The target is a J domain-containing protein from the fungal family Kickxellaceae.

Target sequence: MSVHEANDVERLLKHEETQLSRQTEVERIMSLSMLDPFAILSLPLTCTPQDVKLAYRSKSRLIHPDKTTHANAREAFERLKKAETELMDDEKRKSILTMVDEAKRELAVEWTKEVESGKRQEFDVVSKEFEKAAMEKYRAIMVDIEWRRRQRVKQEMAAEGAAASKREEEVKEKKRKRDEEKAWEDKREERVSSWRNFQKKSKKSKKSKGAKSSATPSSK

The starting binder is an 89-residue miniprotein: MKVIINGEEFSPEEALEALEQAVEQIEEGELSDDGDVEFIYEDENGFEYTLTLEQVEAILKSVKKMPHDSDPAEDAEILIFLIEYYIIR

Predicted complex (target, then binder):
Amino acid sequence: MSVHEANDVERLLKHEETQLSRQTEVERIMSLSMLDPFAILSLPLTCTPQDVKLAYRSKSRLIHPDKTTHANAREAFERLKKAETELMDDEKRKSILTMVDEAKRELAVEWTKEVESGKRQEFDVVSKEFEKAAMEKYRAIMVDIEWRRRQRVKQEMAAEGAAASKREEEVKEKKRKRDEEKAWEDKREERVSSWRNFQKKSKKSKKSKGAKSSATPSSK
Amino acid sequence: MKVIINGEEFSPEEALEALEQAVEQIEEGELSDDGDVEFIYEDENGFEYTLTLEQVEAILKSVKKMPHDSDPAEDAEILIFLIEYYIIR
Repeated sequence: MSVHEANDVERLLKHEETQLSRQTEVERIMSLSMLDPFAILSLPLTCTPQDVKLAYRSKSRLIHPDKTTHANAREAFERLKKAETELMDDEKRKSILTMVDEAKRELAVEWTKEVESGKRQEFDVVSKEFEKAAMEKYRAIMVDIEWRRRQRVKQEMAAEGAAASKREEEVKEKKRKRDEEKAWEDKREERVSSWRNFQKKSKKSKKSKGAKSSATPSSK
Repeated sequence: MKVIINGEEFSPEEALEALEQAVEQIEEGELSDDGDVEFIYEDENGFEYTLTLEQVEAILKSVKKMPHDSDPAEDAEILIFLIEYYIIR
């Protein structure tokens, strides 16, 4: 085997190693929750916006759909983009951190009660076990908040639609009643005219044929 | 909107039970767990999202914790919400 052939094999192996690294990163991103964009970008909660931009550029180059054959590469790329967009928004980043802090406080209260009741060993709020459980609680809280928000929106849209339908029914009913009143008023004039014509024919018939038609119908 | 499991399409009302059965079959060894089982969600715009087994298990665990009536339409609404907000968002 020539030195030229050995160099070609080494280049092929390095290429395959790089492709495996891209596929591994795609799979990592797809296994994570979009509720935690810090994990998506492999950033600590203390990261800066500059850290976010650098992490996004590095990871997006690694998993770009043009450079990897993984079926989920496009979706993983979109997840990176959404995570970067969310963390670059100061208000959204602060909101996430605030909710994480609330989840940590609630979890600490729950675990303290469990320790006092003998159901749990003493814990440290800086431990990896506590942090993992706190992030799970954070995600559960965010799910509950968003579900309740969507239920409120759904109820508001249903009420608005029912009110609009009721208004339309009321307009149609008012028009129907007005049309019925007008039709009844129009027929009143026909009824009155018919009675007047009947009375005129009775009087004319009485004059031409004699006394037999002298009775005046009471109509009115 | 539909869930696709190994190429078989399920309506949102059918999907929760189908996902539960697929996970149970994988756990019992009746289906291969070497990555051949595909879980796909298609949204209302026709975009397809591939779900991992871990994500499906997390969804099923979350459904059990959420308050809802045992009604196929509500089950579908909760499933779609969890996929779109907890996994995809």

The site includes the target's stretch from M30 to L35, its residues N72, E75, R79 and K82, and its helix from M142 to K154. All structures here are generated by a model, and the effects on binding are predicted from them rather than measured. Each trial alters the reference, the best design so far, and its replacements are kept only if it improves on that design.

Q: What does E77→D + L82→F + I88→V do to the starting binder?

A: Predicted binding is much weaker, and the model cannot place the binder reliably. In the reference, binder E77 lies against target W147, hydrogen-bonds to Q151 and forms a salt bridge with K154. The shorter aspartate may not reach these partners, though the other replacements, both at marginal contacts, could also matter.

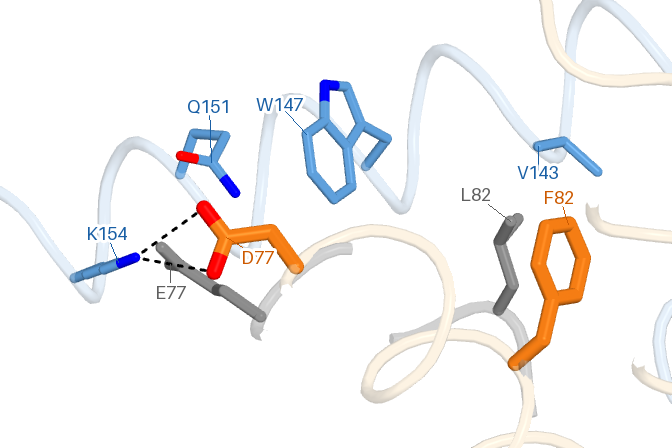
E77→D and L82→F near target V143, W147, Q151 and K154, with old side chains gray, new ones orange and target residues blue. Here and below, any dashes link polar atoms that lie close in one sampled model; the text counts only contacts that most of the models share.

Q: How does E54→S + F81→Y fare?

A: This is expected to be a far weaker binder, with no dependable placement. Binder E54 has no lasting target contact, whereas F81 nestles among target V143, E146, W147 and R150. An added hydroxyl may fit poorly there, although the trial does not isolate it.

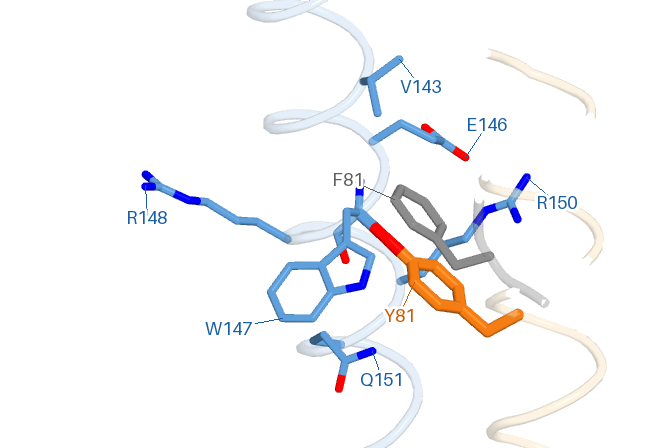
F81→Y with target V143, E146, W147, R148, R150 and Q151.

Q: What follows from N45→D + Q55→R + R89→F?

A: The variant is less likely to bind, by the model, and its position is uncertain. Binder N45 and Q55 make no consistent target contact in the reference, and R89 only grazes target M34, so the contacts do not explain the loss.

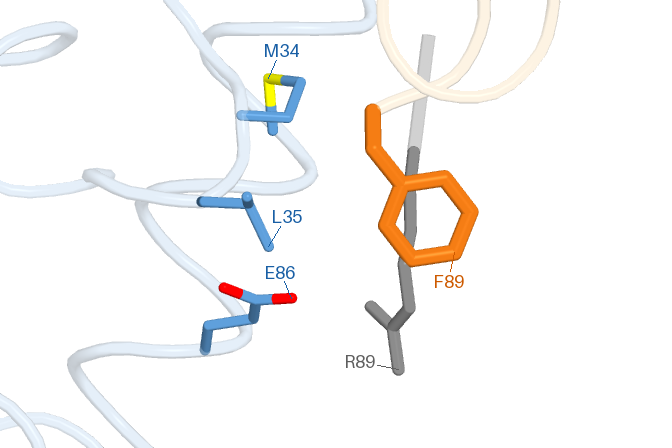
R89→F with target M34, L35 and E86.

Q: What happens with S62→T + Y86→M?

A: Predicted binding is stronger, and this design becomes the reference. Binder Y86 rested against target R139 and V143. M86 keeps the V143 contact and gains a backbone-to-backbone hydrogen bond with target M34, while binder T62 now brushes V143. A flexible methionine may let the main chain settle against the target's loop, but either replacement could contribute.

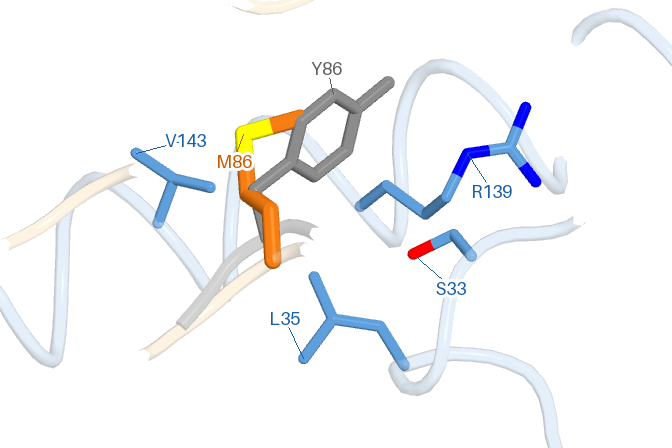
Y86→M with target S33, L35, R139 and V143.

Q: What about E77→A + M86→Y?

A: The model expects a weaker binder, in a shifted position. Alanine at binder position 77 loses the salt bridge to target K154 and hardly reaches W147. The restored Y86 touches target S33, L35, R139 and V143 but lacks the backbone bond to M34. Binder M66 also gains contact with V143, yet the extra touching seems not to compensate for the lost polar bonds.

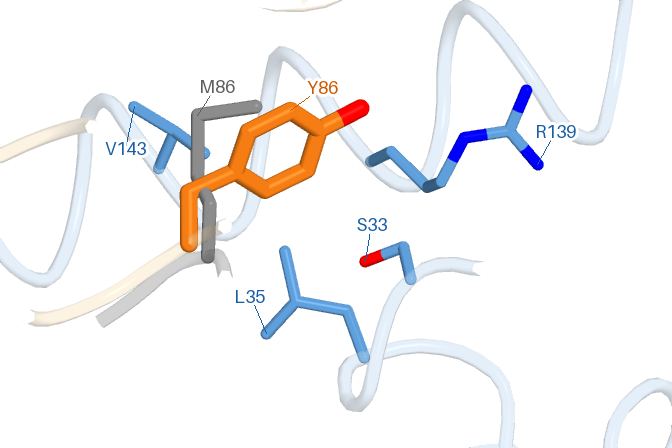
M86→Y with target S33, L35, R139 and V143.

Q: How does the model treat F81→H + Y85→H + R89→Y?

A: Binding becomes far less likely, and no trustworthy arrangement emerges. In the reference, binder F81 and Y85 together cover target L35, V143, E146, W147 and R150, while R89 is peripheral. Histidine is smaller and more polar than either ring, and probably covers this surface less well.

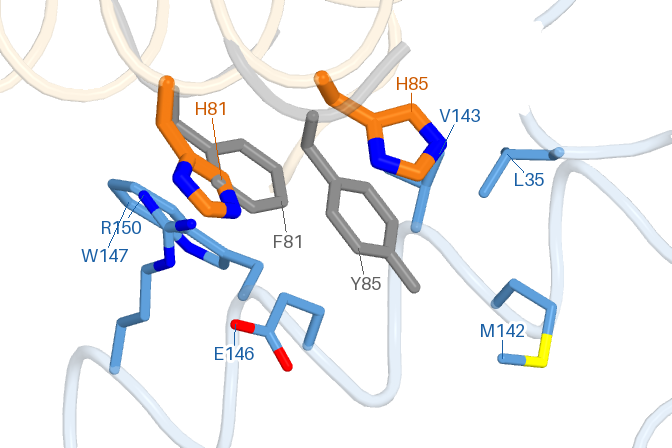
F81→H and Y85→H, overlaid on the reference's pose, with target L35, M142, V143, E146, W147 and R150.

Q: What is the effect of F81→M + L82→W?

A: Predicted binding is again much weaker, with the binder's placement unresolved. Methionine is hydrophobic but lacks the flat face that binder F81 presents beside target W147. Tryptophan may also crowd the spot where binder L82 meets target V143. The two effects cannot be separated.

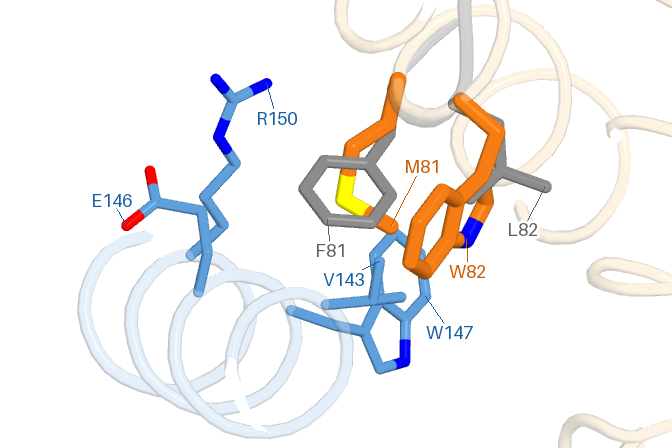
F81→M and L82→W, overlaid on the reference's pose, with target V143, E146, W147 and R150.

Q: What comes of M66→L + I87→F?

A: This is expected to be a much stronger binder, and both replacements enter the reference. In the binder's loop, M66 touched target W147, while L66 also reaches V143 and D144. Neighbouring P67 now rests against target W147 and R148, and its backbone hydrogen-bonds to W147. Binder F87 keeps the backbone bond to target R79 and adds contact with S33. A closer fit at both places plausibly explains the gain.

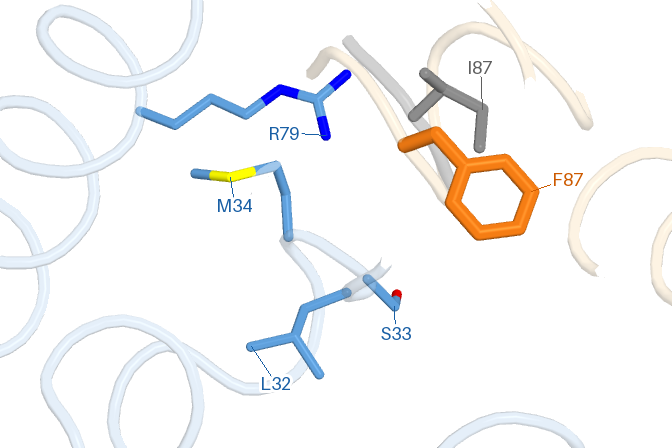
I87→F with target L32, S33, M34 and R79.

Q: Where does P67→V + M86→F lead?

A: The design is far less likely to bind, by the model, which finds no convincing way to seat it. Proline restricts the backbone and may hold the binder's loop against target W147. Binder M86 hydrogen-bonds through its backbone to target S33 and M34, an arrangement that a rigid ring could disturb.

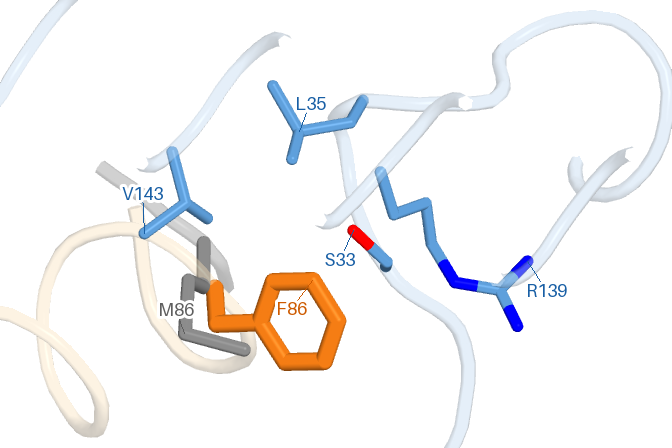
M86→F with target S33, L35, R139 and V143.

Q: How does Y49→F + F87→M compare with the reference?

A: Predicted binding is weaker. Binder position 49 leans on target E75 with or without its hydroxyl. The visible change is at 87, where methionine loses the S33 contact and the backbone bond to R79, only skimming target M34 and R79. This suggests that the ring helps seat the end of the binder's helix.

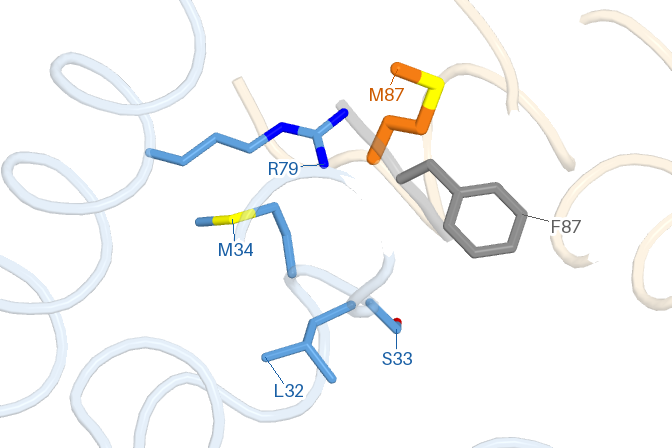
F87→M with target L32, S33, M34 and R79.

Q: What results from T50→E + E54→S + F87→I?

A: A weaker binder is expected. Binder I87 keeps the backbone bond to target R79 but gives up S33, and P67 loses touch with target R148. Binder position 50 stays marginal and 54 stays out of contact. The result fits a preference for phenylalanine at 87, although E50 also puts a negative charge near target E75.

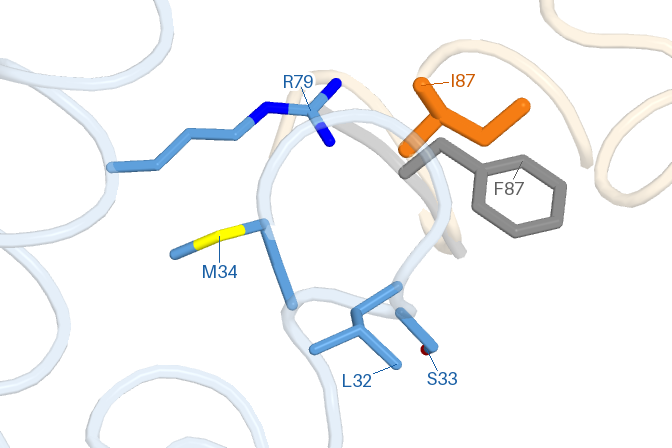
F87→I with target L32, S33, M34 and R79.

Q: What does L19→F + D33→E do?

A: Predicted binding is essentially unchanged, so the reference stays. Neither binder position, 19 in the first helix or 33 in a loop, has a persistent target contact before or after, which probably explains the indifference.

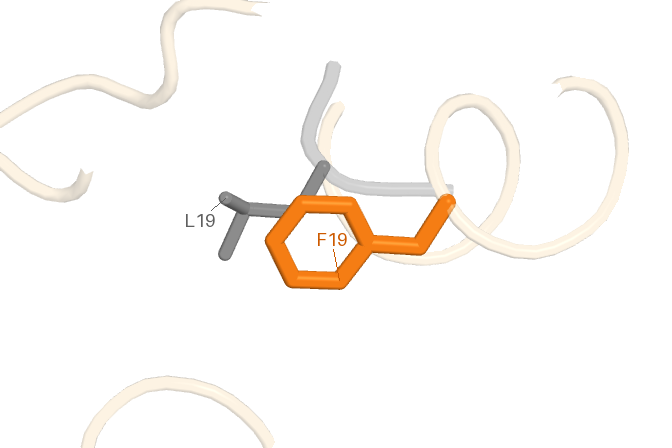
L19→F, with no target residue near enough to draw.

Q: What happens with F81→W + L82→Y + M86→A?

A: The model makes binding much less likely. Binder W81 touches the same target residues as F81, and Y82 leans on V143. However, A86 loses V143 and the bond to S33, keeping only the backbone bond to M34. Binder E77 also loses its hydrogen bond to target Q151, and P67 its contact with R148. Larger rings may displace the helix while alanine leaves a gap.

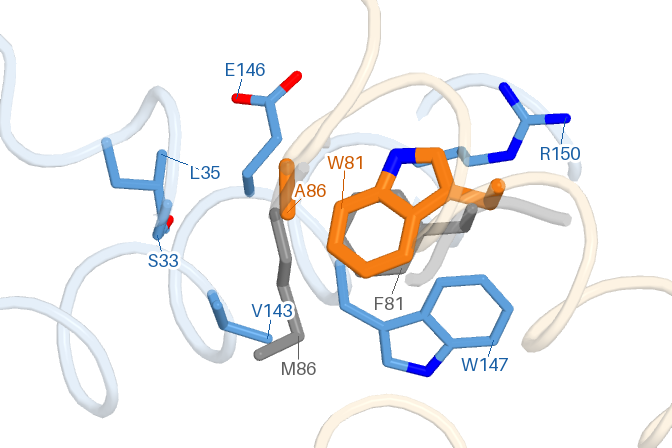
F81→W and M86→A with target S33, L35, V143, E146, W147 and R150.

Q: How does Q55→M + I78→A + R89→M turn out?

A: Predicted binding is stronger, and all three replacements are carried forward. Binder M55 trades a hydrogen bond to the backbone of target M30 for nonpolar contact with that residue. Binder T52 joins it there, and T50 gains hydrogen bonds to target E75. The smaller A78 still touches target W147.

These gains appear to outweigh the losses. Binder M89 gives up the salt bridge to target E86 and only brushes M34, while L66 and P67 lose target D144 and R148, respectively.

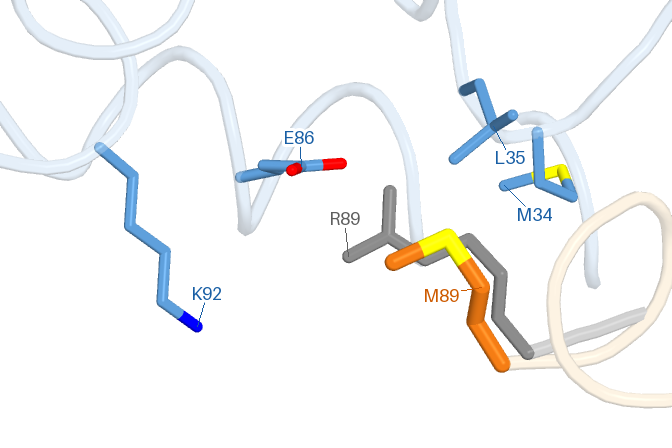
R89→M with target M34, L35, E86 and K92.

Q: What is the outcome of M86→D + I88→K?

A: The variant is expected to be a far weaker binder. Binder D86 forms a salt bridge with target R139 and still bonds to S33 and M34, but it leaves V143. K88 loses the backbone bond to target K82, perhaps through repulsion between like charges. Binder T50 also loses its bonds to target E75, and T52 its contact with M30. New contacts elsewhere, including a salt bridge from binder E54 to target K132, apparently cannot make up for this.

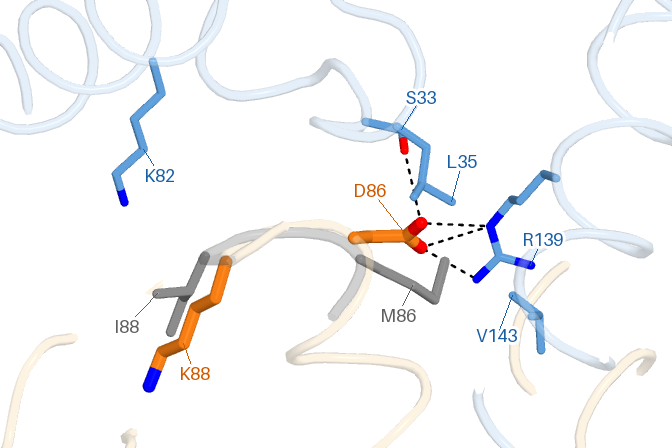
M86→D and I88→K with target S33, L35, K82, R139 and V143.

The best design overall combines S62→T + Y86→M, M66→L + I87→F and Q55→M + I78→A + R89→M. Its predicted binding is much stronger than that of the starting binder, and the model is confident in its interface.

Final sequence: MKVIINGEEFSPEEALEALEQAVEQIEEGELSDDGDVEFIYEDENGFEYTLTLEMVEAILKTVKKLPHDSDPAEDAEALIFLIEYMFIM

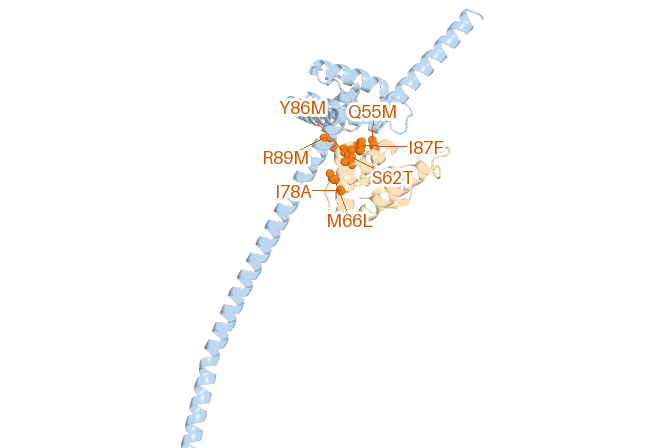
The final complex, with the target pale blue, the binder pale orange and the side chains that differ from the start as orange spheres.

Q: What does this target want from a binder?

A: The predictions favor nonpolar cover around target V143 and W147. Binder F81 and Y85 supply aromatic rings, L66 and P67 bring a loop against W147, and alanine suffices at 78. At the edge, they favor a long acidic side chain at binder position 77, reaching target Q151 and K154, with E74 also pairing with K154.

They also favor hydrophobic residues at the end of the binder's third helix, M86, F87 and I88, whose backbone bonds to target S33, M34, R79 and K82. Binder M55 and T52 cover target M30, and T50 offers hydrogen bonds to E75.

Because replacements always came in groups, the cautions are inferences. The predictions argue against replacing binder F81, putting aromatic bulk at 82, shortening E77, exchanging P67, M86 or F87, or placing charges at 86 and 88, even when a salt bridge results.